# Designing an antibody against a BON domain protein

The BON domain protein of *Collimonas fungivorans* presents a chemically mixed site. Its helices expose small nonpolar residues among lysines, and a neighboring loop sets an aspartate beside an arginine. A binder must cover the nonpolar surface without stranding charged groups away from water or a partner.

Target sequence: MAGNPPSAAVSTAVDDSIITAKVKAGLLHSGDLKNLDLQVQTQNHEVTLSGFADNRAQVDTSIVVAKAVDRVTSVVNHIVIKK

Starting antibody Fv: VH: EVQLVQSGAEVKKPGASVKVSCKASGYLFFLSNTYWVRQAPGQGLEWIGEIDIFLRTTNFNEKFKSRATLTVDTSTSTAYLELSSLRSEDTAVYYCARIYAFAYWGQGTLVTVSS VL: DIQMTQSPSSLSASVGDRVTITCKASQNIDRWLAWFQQKPGKAPKGLIYSATKLQSGVPSRFSGSGSGTDFTLTISSLQPEDFATYYCQQSHSSHRTFGQGTKVEIK

The predicted pose of the binder on its target:
């Protein structure tokens, strides 16, 4: 193991775990978003956001938060706006 | 919107230290790294180091590792670069930056080191 | 450390030209390459991240391609405001490095 880098799968899993933690923290930091109980999943540097929002602005802000995290390459929006 | 505002120009003598500040506005301060980059007159960009506020880690270009210190003050959303043992070769514009999807750069801080 | 080598170091082009700048990494950096534009006396501006992703507000005439070790920035139809110096930067390792820059000048 000494001198060998981690496999691509292991490095991605570590990145994805850190990305998920940072996105969750960012959503909780935003007062407008913290009460929405949004779900965050990250796979291969792609963040999927799901759950419910009251309006489009909350959805847009959630996407901005996820994109601000280092090494995020794309954000998939599955947030449903309540009627 | 994220904005990075840096402290003003500095004139220093060889052997002195300089501390450059970089105040961030916006609610995303802790989500991405703060990068420090410099540019000597007529030269390209040179990475100095970076600080990850969330992970509480720093990484440095080996060239600067013994002379550079990166810190943050989270209460003021301000990052700092301190460079010690200055010499004339350290004359440059110093930038703070946040890279990736929201690539924001400060306006730059000219540090002049002369006798 | 990972060395980033840009080609060419400078070029002259006319408005409307297709411009291609390359960046080669000394080892595999996956997708972790960014492109920046800098005009004289100004701070750099981000263009591309993750090799191919366009930064918000950057015109669609800019595009990035490549992965691994060989990367390209393309300007499909050069505009007067595009005369600048362009830098690539790898963020694969914790020790970031910049390419030496490519100056794009008016013919």
């Amino acid at each position: 193991m000494a001198g060998n880098p981690p496999s691509a799968a292991v490095s991605t899993a570590v990145d994805d775990s850190i990305i998920t933690a940072k996105v969750k923290a960012g959503l909780l930091h935003s007062g407008d978003l913290k009460n929405l109980d949004l779900q965050v999943q990250t796979q291969n540097h792609e963040v999927t956001l799901s759950g419910f929002a009251d309006n489009r602005a909350q959805v847009d802000t959630s996407i901005v938060v996820a994109k601000a995290v280092d090494r995020v390459t794309s954000v998939v929006n599955h947030i449903v706006i309540k009627k | 919107e994220v904005q990075l505002v840096q402290s003003g120009a500095e004139v220093k003598k060889p052997g002195a230290s300089v501390k450059v500040s970089c105040k961030a506005s916006g609610y995303l301060f802790f989500l991405s790294n703060t990068y420090w980059v410099r540019q000597a007159p007529g030269q390209g960009l040179e990475w100095i180091g970076e600080i990850d506020i969330f992970l509480r880690t720093t990484n440095f270009n080996e060239k600067f590792k013994s002379r550079a210190t990166l810190t943050v003050d989270t209460s003021t959303s301000t990052a700092y670069l301190e460079l010690s043992s200055l010499r004339s070769e350290d004359t440059a514009v110093y930038y703070c930056a946040r890279i990736y999807a929201f690539a924001y750069w400060g306006q730059g801080t000219l540090v002049t080191v002369s006798s | 450390d990972i060395q980033m080598t840009q080609s060419p170091s400078s070029l002259s082009a006319s408005v409307g030209d297709r411009v291609t700048i390359t960046c080669k990494a000394s080892q595999n950096i996956d997708r972790w390459l960014a492109w920046f534009q800098q005009k004289p006396g100004k701070a750099p501006k981000g263009l591309i991240y993750s090799a191919t992703k366009l930064q918000s507000g950057v015109p669609s005439r800019f595009s990035g391609s490549g992965s691994g070790t060989d990367f390209t920035l393309t300007i499909s139809s050069l505009q007067p405001e595009d005369f600048a110096t362009y830098y690539c930067q790898q963020s694969h390792s914790s020790h970031r490095t910049f390419g030496q820059g490519t100056k794009v000048e008016i013919k």

All structures and binding outcomes here were computed, not measured. Numbering is sequential along each chain. Binder residues are labeled VH or VL, and unlabeled residues belong to the target. Each variant was built on the best design so far, the incumbent, and only improvements were carried forward.

## 1. VH S32N/F54E

VH S32 grazed A68 and D70, while VH F54 rested on A21 and K22. The substitutions compromised predicted affinity. The asparagine hydrogen-bonded to the A68 backbone, but the glutamate kept only K22. Lost ring packing probably outweighed the new bond.

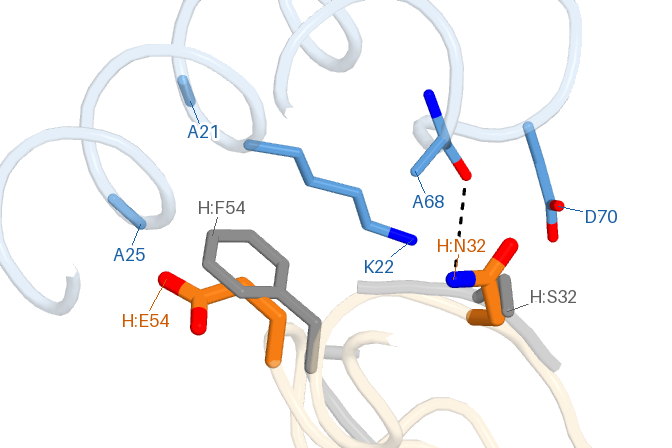
VH S32N/F54E near A21, K22 and A68, with old side chains gray, new ones orange and target residues blue. In every panel, a dashed line is a polar contact in that particular model; the text follows the consensus of the predictions, so the two can differ.

## 2. VH D52A/Y100K/F102Y

VH D52 formed a salt bridge with K22, VH Y100 lay against D70, and VH F102 covered V64, K67 and A68. This variant's modeled interaction was weaker than the incumbent's. The new lysine hydrogen-bonded to the K67 and V72 backbones, but the alanine and tyrosine held no steady contact. Losing both the salt bridge and the helix packing plausibly cost more.

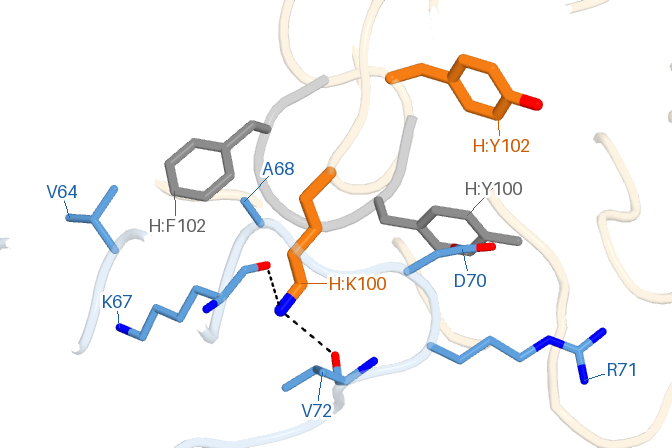
VH Y100K/F102Y near V64, K67, D70 and V72.

## 3. VH L55D and VL S50L

VH L55 brushed K22, and VL S50 brushed T73. Introducing the pair lowered predicted affinity. The new leucine packed against T73, but the aspartate found no partner, and neighboring VH contacts with A21, K22 and A25 were lost. Added charge may have unsettled that patch.

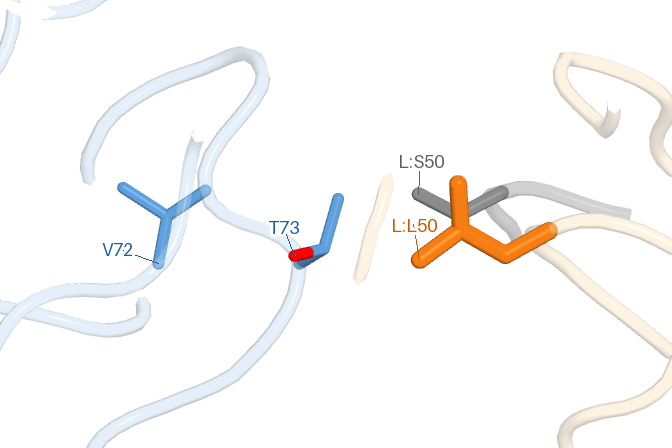
VL S50L beside V72 and T73.

## 4. VH L28F/S32Q and VL S50G

VH L28 contacted V65 and A68, VH S32 skimmed A68 and D70, and VL S50 skimmed T73. The substitutions left predicted affinity about the same, so the incumbent stayed. The phenylalanine covered V64 and A68, the glutamine bonded to the A68 backbone, and the glycine made no contact. VH N33 lost its backbone bond to D70, perhaps offsetting the gains.

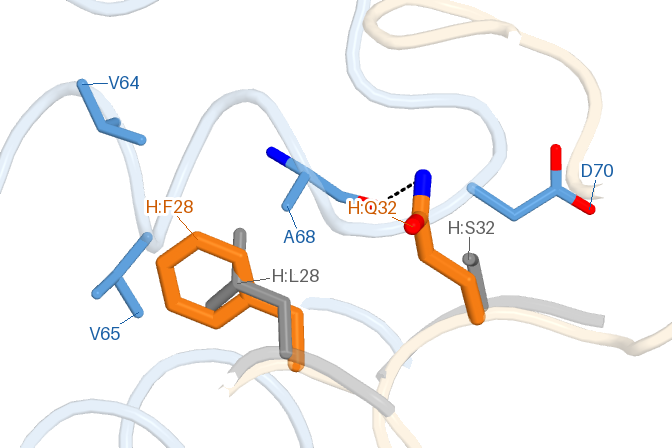
VH L28F/S32Q near V64, V65, A68 and D70.

## 5. VH L31T/F54Q and VL W32Y

VH L31 sat against K22 and G26, VH F54 against A21 and K22, and VL W32 against H45, R71 and T73. With all three replaced, the predicted interaction was far weaker. No reliable pose emerged, so new contacts could not be assigned. Reducing hydrophobic surface in both chains was a plausible cause.

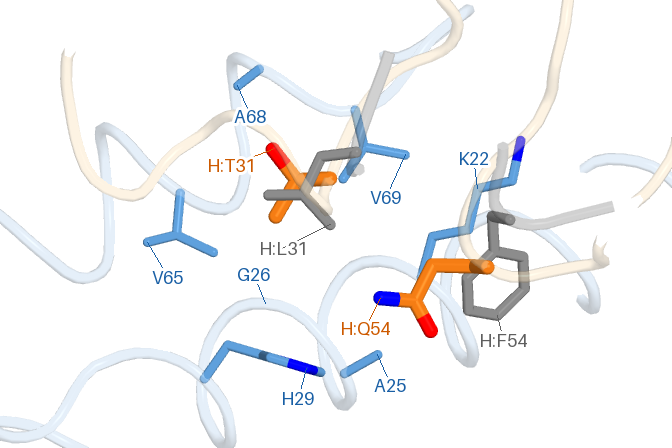
VH L31T/F54Q with K22, A25 and G26.

## 6. VL R31L/Y49L/S50A

VL R31 hydrogen-bonded to N44, while framework residue VL Y49 and its neighbor VL S50 lightly touched V72 and T73, respectively. Introducing these substitutions roughly preserved predicted affinity, and they were not retained. The new residues at most grazed T73, and VH F54 gained A25. The bond to N44 therefore appeared dispensable.

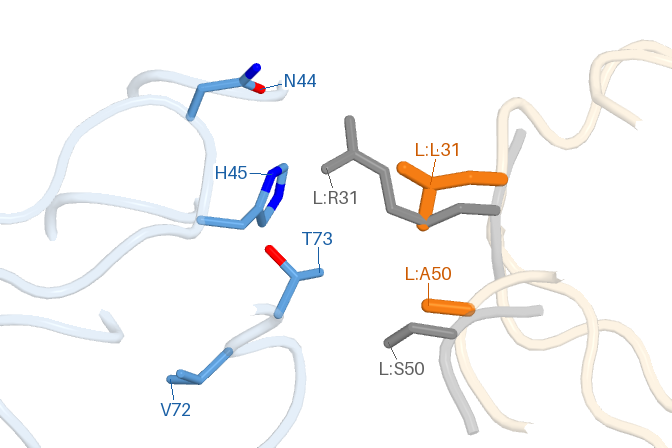
VL R31L/S50A near N44 and T73.

## 7. VH A101I/F102D

In CDR-H3, VH A101 touched K67, and VH F102 covered V64, K67 and A68. The substitutions boosted predicted affinity, making this variant the incumbent. The isoleucine reached both K67 and V72, whereas the aspartate had no steady contact. CDR-H1 also gained contacts with H29 and A68, so the benefit may have come partly from resettling that loop.

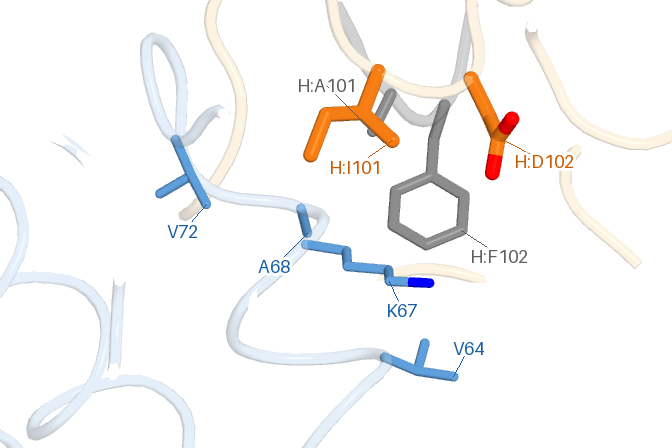
VH A101I/F102D near V64, K67, A68 and V72.

## 8. VH F30M/N33F/Y100V

VH F30 lay on A25 and H29, VH N33 on D70, and VH Y100 now on R71. This variant's computed interaction was weaker than the incumbent's. The methionine kept only H29, the phenylalanine stayed on D70, and the valine moved to A68 and D70. Thinner coverage of A25, G26 and H29 by CDR-H1 may explain the decline.

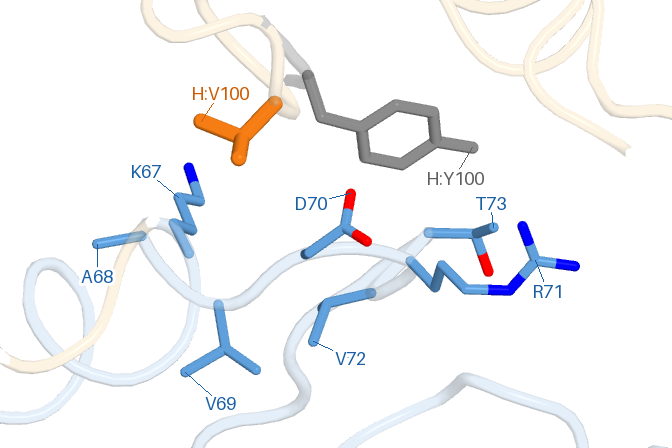
VH Y100V near A68, D70 and R71.

## 9. VL W32T/S50L/S91D

VL W32 spanned H45, R71 and T73, VL S50 grazed T73, and VL S91 made a backbone hydrogen bond to R71. Introducing the substitutions sharply lowered predicted affinity. The aspartate kept that bond and the leucine met T73, but threonine reproduced none of the tryptophan's contacts. It was probably too small to replace the broad indole ring.

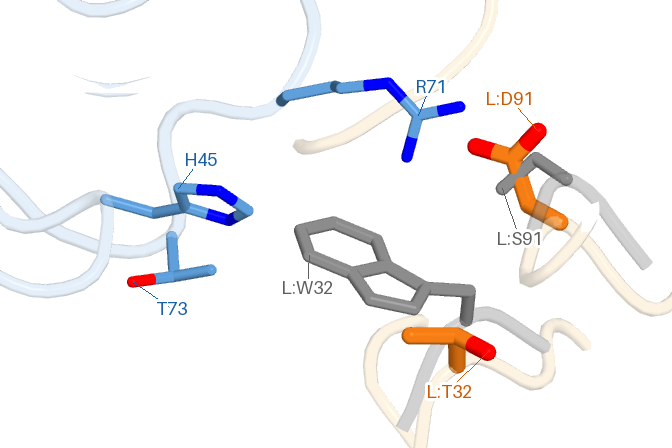
VL W32T/S91D near H45, R71 and T73.

## 10. VH F54L/Y100F

VH F54 covered A21, K22 and A25, and VH Y100 leaned on R71. The pair compromised predicted affinity. The new phenylalanine retained R71, but the leucine held only K22. Uncovering the two alanines seemed the likelier cause, suggesting that a flat ring suits this shallow surface.

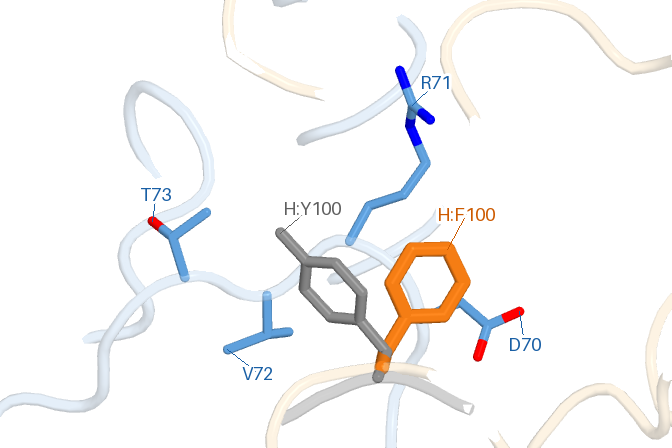
VH Y100F beside D70 and R71.

## 11. VH L31F and VL W32Q

VH L31 nestled among K22, G26, A68 and V69, while VL W32 covered H45, R71 and T73. Carrying both substitutions, the binder formed a far weaker modeled interaction. The phenylalanine shifted to A25, G26 and H29, where its neighbors lost contacts, and the glutamine only skimmed H45 and R71. Crowding and loss of the indole could both have contributed.

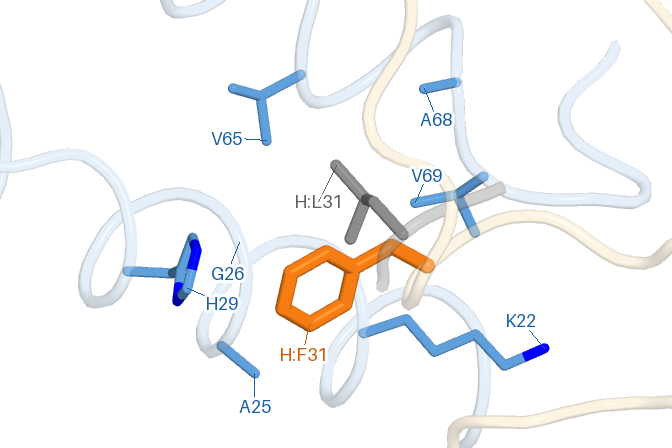
VH L31F near A25, G26, H29 and A68.

## 12. VH Y100F/I101A/D102M

VH Y100 contacted R71, VH I101 contacted K67 and V72, and VH D102 had no steady partner. Introducing these substitutions raised predicted affinity, and the variant became the incumbent. The phenylalanine lay across D70 and R71, the alanine made only glancing contacts, and the methionine covered V64, K67 and A68. Refilling that patch with a flexible nonpolar chain probably helped, although no substitution was tested alone.

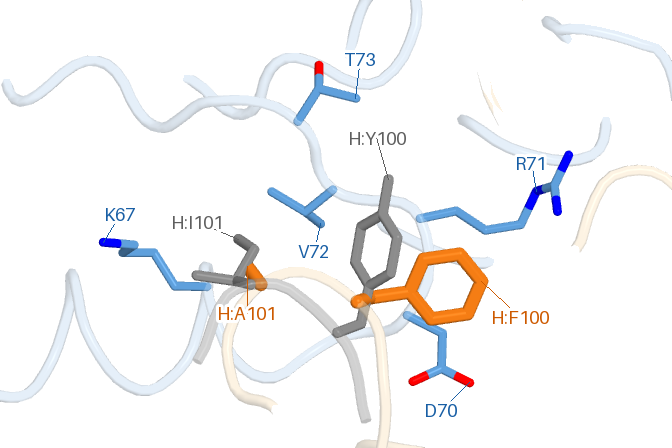
VH Y100F/I101A near K67, D70, R71 and V72.

## 13. VH I99R/F100E

VH I99 grazed D70, and VH F100 rested on D70 and R71. The substitutions compromised predicted affinity. The arginine reached A68, and the glutamate bonded to the R71 backbone but sat close to D70. Repulsion between the carboxylates, along with lost CDR-H1 packing, offered a likely explanation.

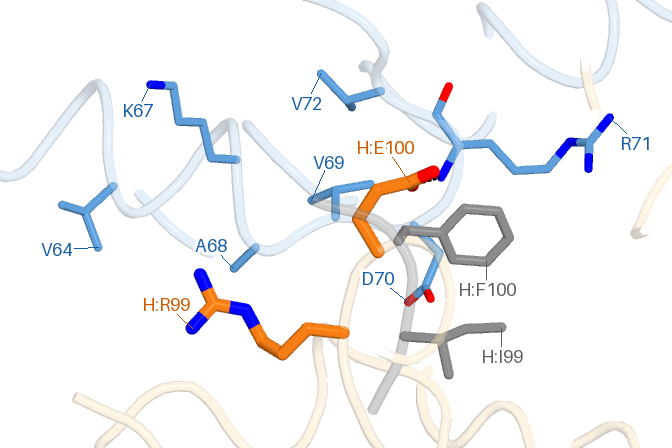
VH I99R/F100E near A68, D70 and R71.

## 14. VH N33S/Y35E and VL S50P

VH N33, through its backbone, and VH Y35 both hydrogen-bonded to D70, while VL S50 brushed T73. This variant's predicted interaction was far weaker than the incumbent's. Both bonds vanished and the pose shifted, though the proline still brushed T73. Trading a donor to D70 for an acid was probably costly, and proline may have strained its loop.

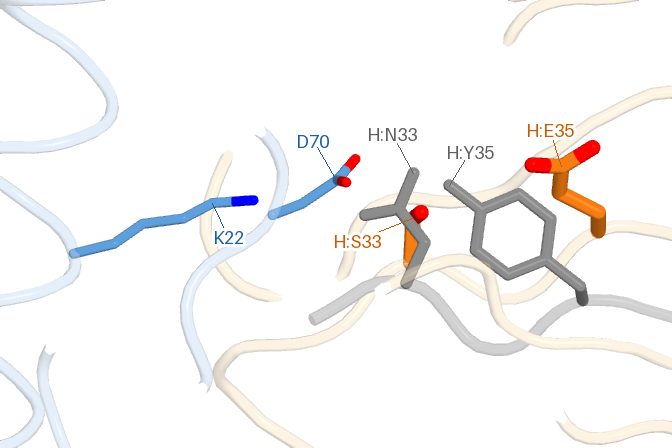
VH N33S/Y35E with K22 and D70.

## 15. VH L55E and VL Y49R

VH L55 now packed against I18, and VL Y49 skimmed V72 and T73. Introducing the two charges lowered predicted affinity. The arginine bonded to the V72 backbone, but the glutamate only grazed I18 and K22, and VH F30 lost A25 and G26. As in variant 3, an acid here may have disturbed nonpolar packing.

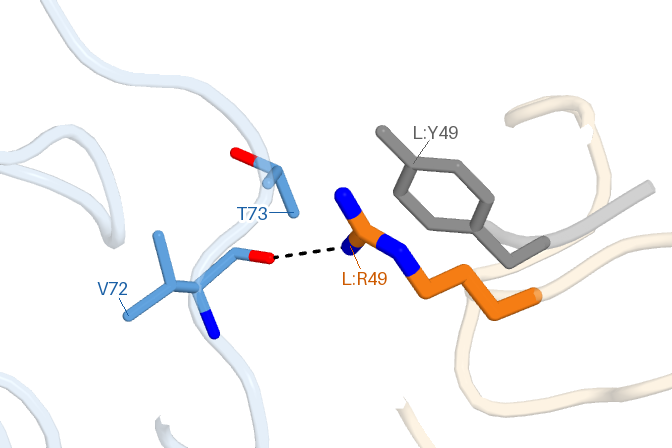
VL Y49R beside V72 and T73.

## 16. VH F30L/R98T/F100Y

VH F30 covered A25, G26 and H29, VH R98 brushed A68, and VH F100 lay on D70 and R71. The substitutions compromised predicted affinity. The pose shifted, leaving the leucine and threonine unengaged and the tyrosine on K67 and A68. A new salt bridge from VL R96 to D70 apparently could not repay the lost helix packing.

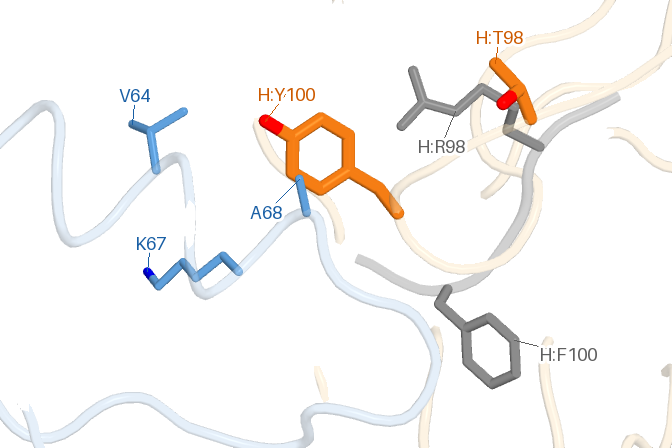
VH R98T/F100Y near V64, K67 and A68, with the old binder laid onto the new pose.

## 17. VL S91F/H95Q

VL S91 made a backbone hydrogen bond to R71, and VL H95 had no steady target contact. This variant formed a stronger modeled interaction and became the incumbent. The phenylalanine kept the bond and the glutamine remained unengaged, so their own contacts did not explain the gain. The effect may have been indirect, since VH N33 gained a hydrogen bond to D70 and VH A101 packed against K67.

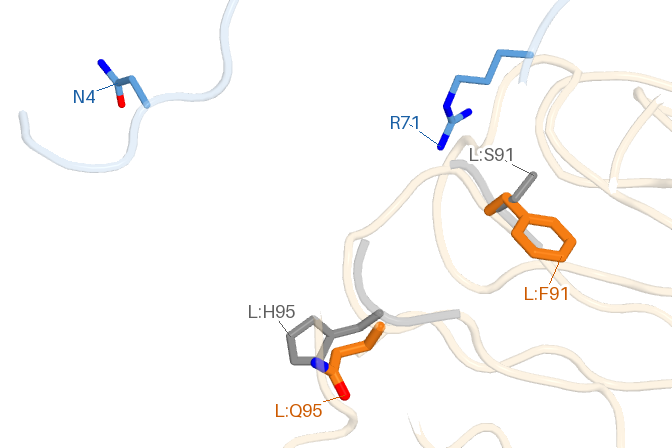
VL S91F/H95Q with target residues N4 and R71.

## What this target wants from a binder

Variant 17 was the best design overall, predicted to bind far better than the start. Its net substitutions were VH Y100F/F102M and VL S91F/H95Q.

Final design: VH: EVQLVQSGAEVKKPGASVKVSCKASGYLFFLSNTYWVRQAPGQGLEWIGEIDIFLRTTNFNEKFKSRATLTVDTSTSTAYLELSSLRSEDTAVYYCARIFAMAYWGQGTLVTVSS VL: DIQMTQSPSSLSASVGDRVTITCKASQNIDRWLAWFQQKPGKAPKGLIYSATKLQSGVPSRFSGSGSGTDFTLTISSLQPEDFATYYCQQFHSSQRTFGQGTKVEIK

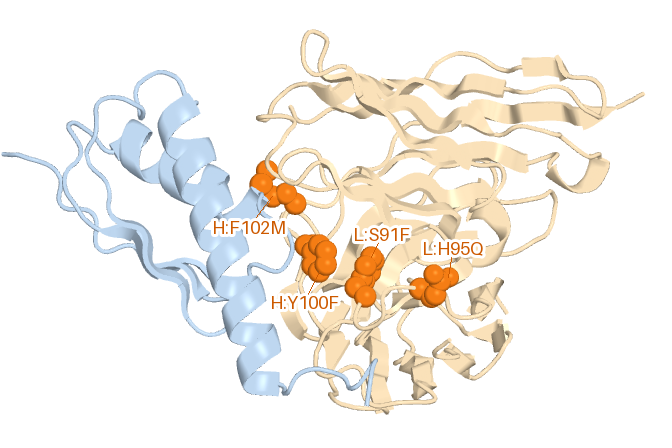
The final complex, with the target pale blue, the binder pale orange and side chains differing from the start as orange spheres.

Because substitutions always came in groups, preferences at single positions remain inferences. On the helices, the predictions favored nonpolar cover: rings at VH F30 and VH F54 over A21, A25, G26 and H29, supported by leucines at VH 28, 31 and 55. VH M102 suited the V64, K67 and A68 patch, although variant 7 improved without contact from that position.

On the loops, they favored VH F100 across D70 and R71, and VL W32 across H45, R71 and T73. Every variant lacking that tryptophan fared far worse. The best design also paired VH D52 with K22, offered D70 hydrogen bonds from VH N33 and VH Y35, and held R71 through the backbone of VL F91.

The predictions argued against shrinking the interface rings, putting leucine or proline at VL 50, and placing acids near D70 or at VH 54 and 55. They also disfavored giving up broad nonpolar packing merely to add a hydrogen bond.